A site that mixes charged side chains with hydrophobic ones poses a problem of balance: a binder has to cover the greasy parts without stripping water from charges it cannot pair. Here that surface spanned helices and strands of an HTH hxlR-type domain-containing protein from a Candidatus Bathyarchaeota archaeon.

Target: MLTKKEKSRNIGIFGKSFVIEILEAVSEKPRRFVDLKEHCPNDKTRTDRLRSLKKNGLLKSIIIEVKGQSFIHYAITEKGEKALNLLQQLEAMTQT

Starting 80-residue minibinder: NNEEDLSSDESLYQAVVNIMFELVTKNGLSKALFEKKAAKIKKYPIDDKADLYFAFEDVEEEEDPEEQKKMLIQVLKVIQ

Every structure and outcome here was computed, with no affinity measurement behind it. Each mutant was built on the best binder so far, the reference, and compared with it.

The first mutant was p.Leu12Ala, in helix 1. The starting design could not be placed reliably on the target, so Leu12 had no assignable partners. The change was predicted to improve binding, and this became the reference. Ala12 made no consistent target contact, so any benefit was probably indirect.

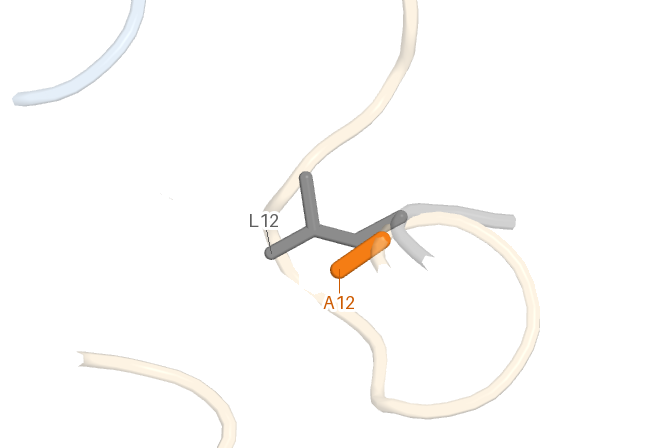
The p.Leu12Ala site, with no target residue close enough to draw; close-ups show old side chains gray, new ones orange and target residues blue. The close-ups each come from a single predicted structure, whose polar contacts are dashed; the discussion ignores those that don't recur across predictions.

In the N-terminal loop, p.Glu3Asn replaced a glutamate that grazed the target's Arg51. Predicted affinity hardly moved, and the reference stayed. Asn3 had no lasting partner, but there had apparently been little to lose.

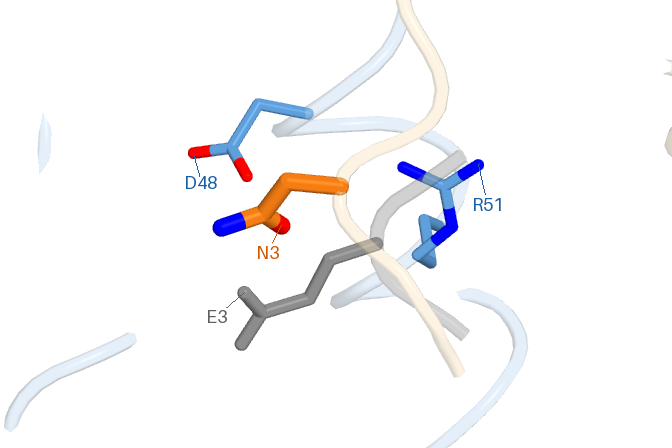
The p.Glu3Asn change with target Asp48 and Arg51.

In helix 3, p.Asp58Lys reversed a charge that formed a salt bridge with target Lys54 and hydrogen-bonded to target Ser61, including its backbone. The modelled interaction got much weaker, and the binder's placement became uncertain. Lysine probably faced repulsion from Lys54, and it could not accept hydrogen bonds as the carboxylate had.

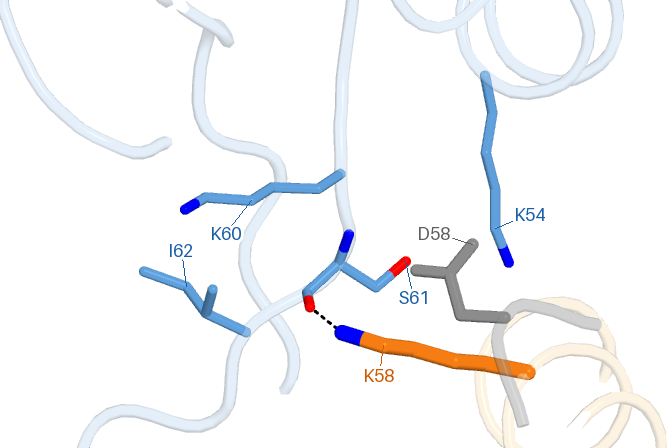
The p.Asp58Lys change with target Lys54, Lys60, Ser61 and Ile62.

Next came p.Glu4Pro + p.Val78Ala. Glu4 made a backbone hydrogen bond to target Arg51, while Val78, in helix 4, rested against target Ile63, Ser70 and Ile72. The pair was predicted to be severely damaging and left no dependable binding mode. Lost hydrophobic contact or a stiffened loop could each have been responsible.

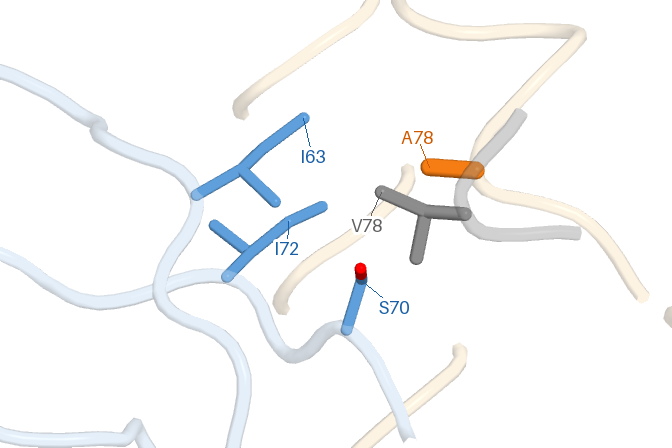
The p.Val78Ala change with target Ile63, Ser70 and Ile72.

With p.Asp5Ala + p.Asp48Asn, the binder gave up a loop aspartate that brushed target Lys44 and a helix 3 aspartate paired with target Arg32. Predicted affinity fell, and the complex was no longer well defined. Removing acids near basic residues may have cost attraction.

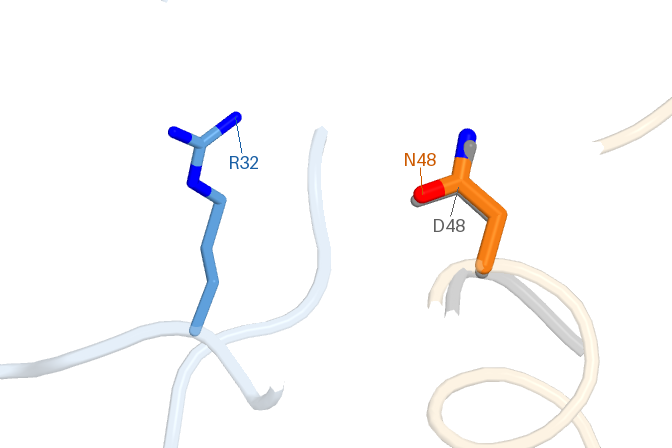
The p.Asp48Asn change with target Arg32.

The mutant p.Asp5Phe + p.Asp48Asn altered the same neighbours of target Lys44 and Arg32, now with an aromatic ring in the loop. It too was predicted to impair binding and had no reliable placement. Neither a small nor a large hydrophobic residue at position 5 rescued the pair, though which lost acid mattered remained open.

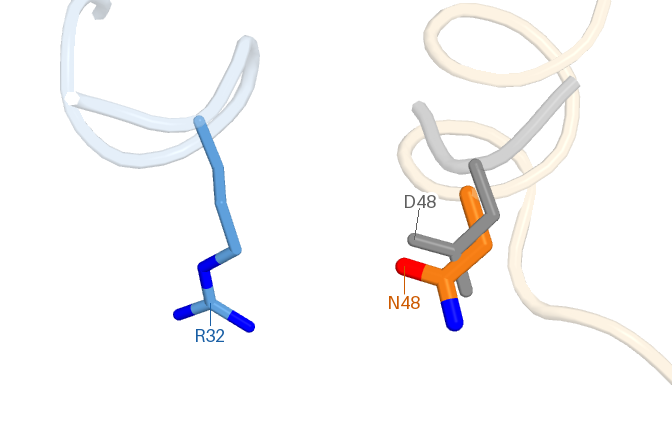
The p.Asp48Asn change in this mutant, beside target Arg32.

Both changes in p.Asp47Ser + p.Asp51Asn lay in helix 3. Asp47 touched target Phe33 and Val34. Asp51 lay against target Phe33, Ile72 and Tyr74, hydrogen-bonding to the Phe33 backbone and to Tyr74. Predicted affinity rose sharply, making this the reference. Ser47 retained Phe33, and Asn51 retained contact with Phe33 and the hydrogen bond to Tyr74. Elsewhere, binder Asn1, Leu6 and Val75 gained contacts with target Lys55, Arg51 and Ile63, respectively, while binder Asp48 lost its bridge to Arg32. Neutral polar groups probably cost less to bury against this hydrophobic patch than carboxylates, although neither change was tested alone.

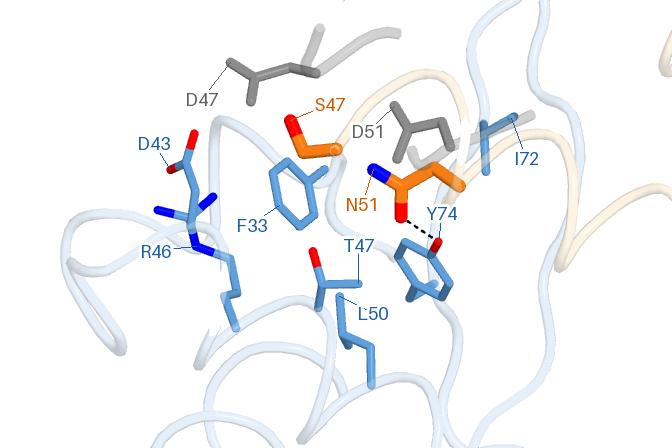
The p.Asp47Ser + p.Asp51Asn changes with target Phe33, Asp43, Thr47, Ile72, Tyr74 and neighbours.

In p.Ala50Gln + p.Gln80Tyr, the outgoing helix 3 alanine skimmed target Thr47 and the terminal glutamine leaned on target Gln69. The modelled interaction weakened greatly. Gln50 hydrogen-bonded to Thr47, and Tyr80 kept Gln69 while bonding to the target's Ser70 backbone. However, binder Asn1 left target Lys55, and binder Phe54 lost its backbone hydrogen bond to target Lys54. The added bulk may have unsettled the fit.

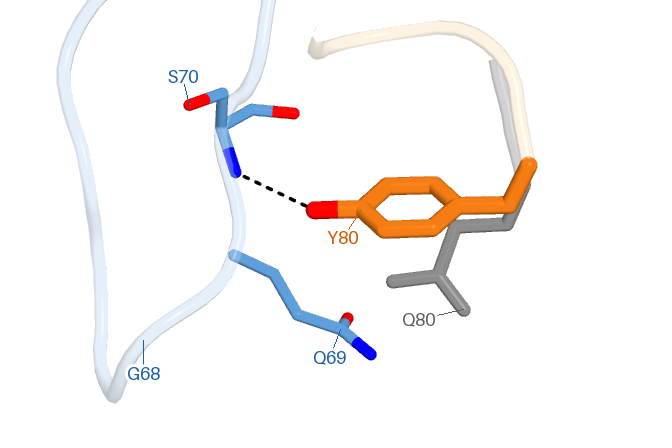
The p.Gln80Tyr change with target Gly68, Gln69 and Ser70.

The change p.Asn2Gln lengthened a loop residue in glancing contact with target Lys5, Arg51 and Lys55. It was predicted to be tolerated, without displacing the reference. Gln2 found no regular partner and binder Asn1 let go of Lys55, suggesting that the tip of the chain contributed little.

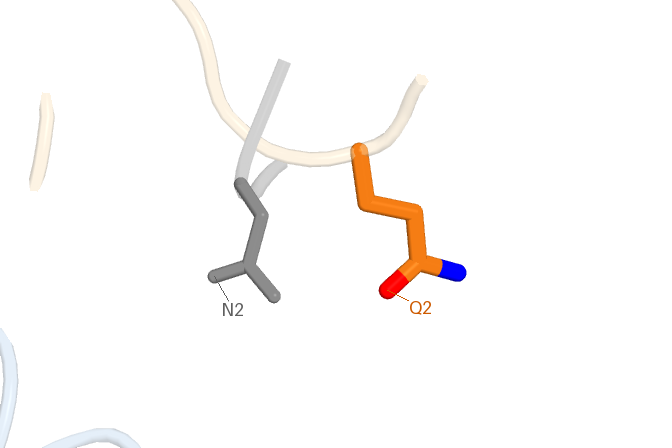
The p.Asn2Gln site, with the old binder laid onto the new pose and no target residue near enough to draw.

Then p.Val78Ala was tried alone, trimming the valine that sat against target Ile63, Ser70 and Ile72. Predicted affinity fell steeply. Ala78 reached only Ser70, and new helix 3 contacts with target Lys54, Ser61 and Tyr74 did not compensate. The valine's methyl groups were probably needed to cover the isoleucines, which could also account for the earlier result with p.Glu4Pro + p.Val78Ala.

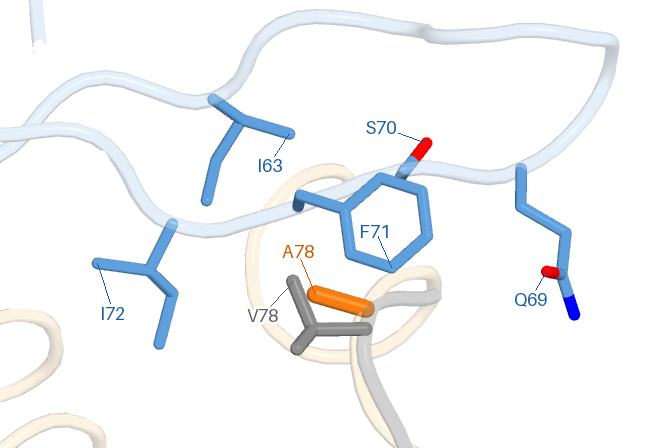
The p.Val78Ala change with target Ile63, Gln69, Ser70, Phe71 and Ile72.

The mutant p.Glu4Pro + p.Asp58Glu revisited the backbone hydrogen bond from Glu4 to target Arg51 and the salt bridge from Asp58 to target Lys54. It was predicted to be advantageous and became the reference. Pro4 preserved the backbone bond. Glu58 kept the bridge, lay along target Lys54, Lys60 and Ser61, and hydrogen-bonded to the Ser61 backbone. Binder Glu3, Phe54 and Glu57 also gained contacts with target Lys55, Tyr74 and Lys54, respectively. The longer acid may have reached better, and proline may have steadied the loop; their shares could not be separated.

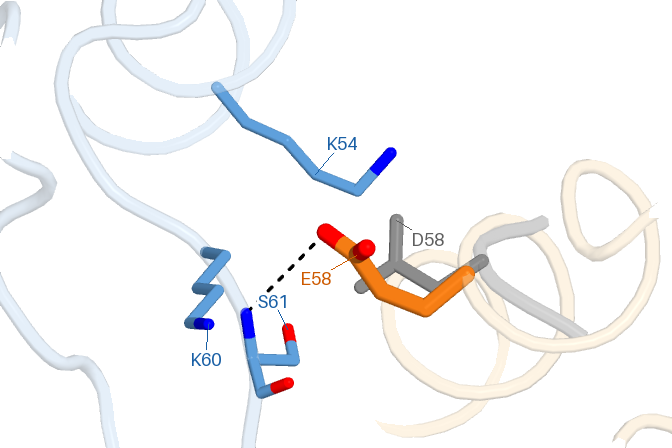
The p.Asp58Glu change with target Lys54, Lys60 and Ser61.

In p.Pro4Ile + p.Phe54Tyr, the proline bonded through its backbone to target Arg51 was replaced, along with a helix 3 ring nestled among target Thr47, Arg51, Lys54 and Tyr74. This was predicted to impair binding severely, and no convincing arrangement emerged. An extra hydroxyl may not have fitted that enclosed space, though the loop change could also have contributed.

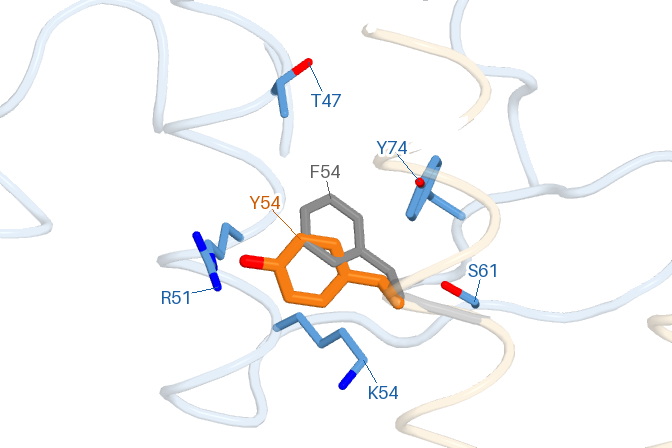
The p.Phe54Tyr change, laid onto the earlier design's pose, with target Thr47, Arg51, Lys54, Ser61 and Tyr74.

The pair p.Ala50Gln + p.Lys77Tyr altered residues that only brushed the target, at Thr47 and Ser70 respectively. The modelled interaction became far weaker, with no trustworthy placement. Both mutants carrying Gln50 had fared badly, hinting at limited room there, but each had also introduced a tyrosine.

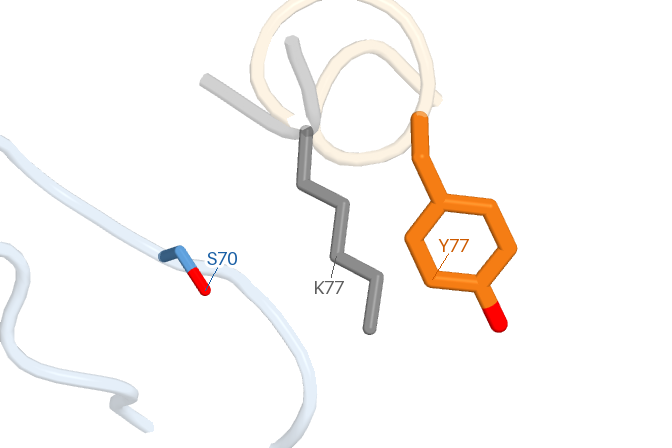
The p.Lys77Tyr change with target Ser70.

By now Glu3 formed salt bridges with target Arg51 and Lys55, and Ser47 lay against target Phe33; p.Glu3Leu + p.Ser47Asp changed both. Predicted affinity dropped heavily, and the binding mode was unresolved. Removing an acid from basic partners and returning one to an aromatic surface could both have hurt.

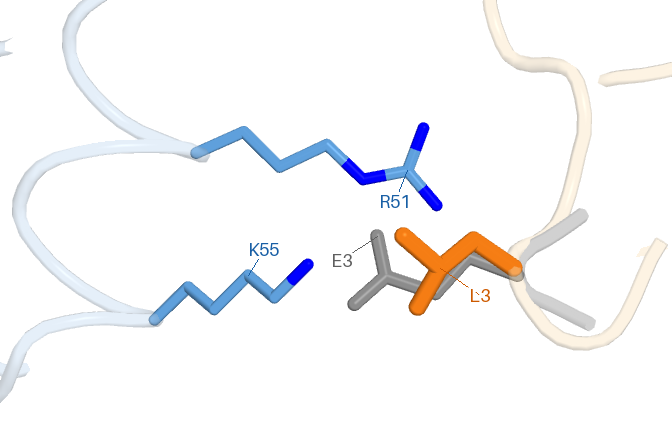
The p.Glu3Leu change, laid onto the earlier design's pose, with target Arg51 and Lys55.

With p.Val78Trp, a large ring replaced the valine seated among target Ile63, Ser70, Phe71 and Ile72. It was predicted to be highly damaging, and the binder could not be positioned with confidence. Since alanine had also done poorly, this spot seemed to select for size as well as hydrophobicity.

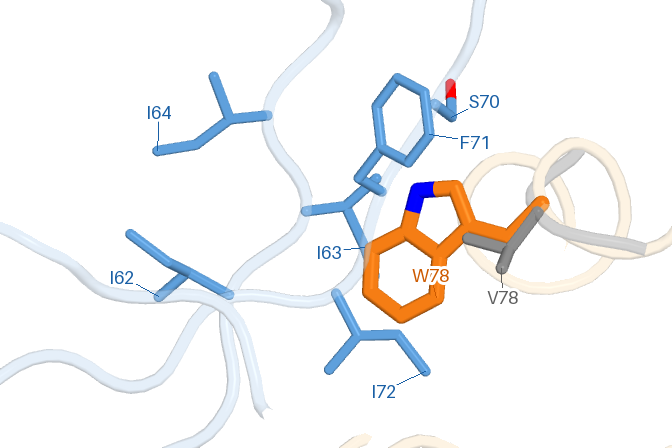
The p.Val78Trp change, laid onto the earlier design's pose, with target Ile62, Ile63, Ile64, Ser70, Phe71 and Ile72.

The change p.Glu3Lys reversed the charge paired with target Arg51 and Lys55. The modelled interaction got weaker. Lys3 still touched Arg51, but brought like charges together, and binder Glu61 lost its bridge to target Lys54. Repulsion was a likely cause. Asparagine had been tolerated here in an earlier reference, before Glu3 had salt bridges to lose.

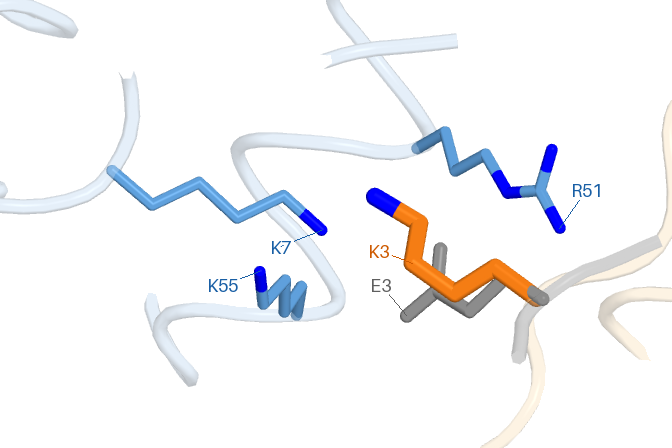
The p.Glu3Lys change with target Lys7, Arg51 and Lys55.

In helix 3, p.Glu61Trp replaced an acid bridged to target Lys54. Predicted affinity fell. Trp61 lay against that lysine, and binder Phe54 regained its backbone bond to it, but these apparently did not make up for the ion pair.

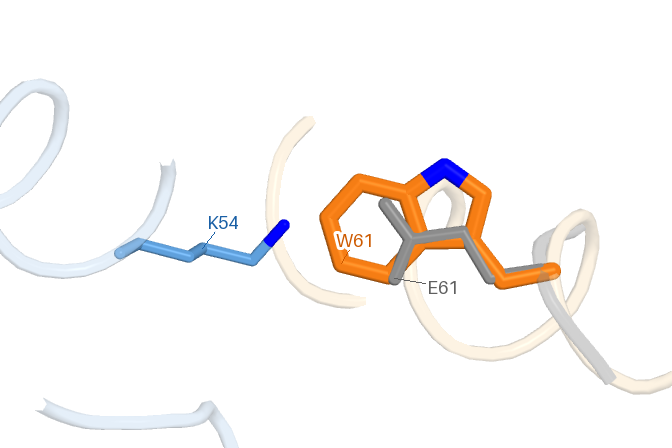
The p.Glu61Trp change with target Lys54.

The best design overall carried p.Glu4Pro + p.Leu12Ala + p.Asp47Ser + p.Asp51Asn + p.Asp58Glu. It had a confidently modelled interface and was predicted to bind far better than the start.

Final sequence: NNEPDLSSDESAYQAVVNIMFELVTKNGLSKALFEKKAAKIKKYPISDKANLYFAFEEVEEEEDPEEQKKMLIQVLKVIQ

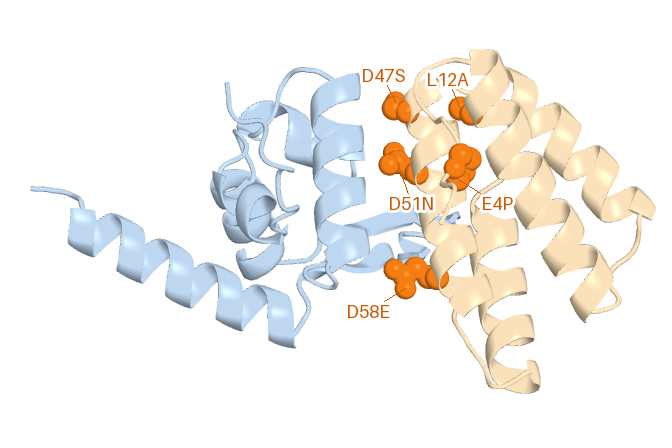
The final complex, with the target pale blue, the binder pale orange and side chains that differ from the start as orange spheres.

For this target, the predictions favored acids facing the basic residues: binder Glu3 at target Arg51 and Lys55, and binder Glu57, Glu58 and Glu61 around target Lys54. Against target Phe33 and Tyr74, they favored the neutral, polar pair of binder Ser47 and Asn51. Binder Phe54 filled the space among target Thr47, Arg51, Lys54 and Tyr74. The target's Ile63 and Ile72 suited a medium-sized hydrophobic residue, binder Val78, supported by Leu52, Ala55, Gln74 and Val75, which were never varied. On the binder, the predictions argued against lysine at positions 3 and 58, tryptophan at 61, and a much smaller or larger residue at 78. Less certainly, because these changes came in pairs, they disfavored acids at 47 and 51, glutamine at 50 and tyrosine at 54.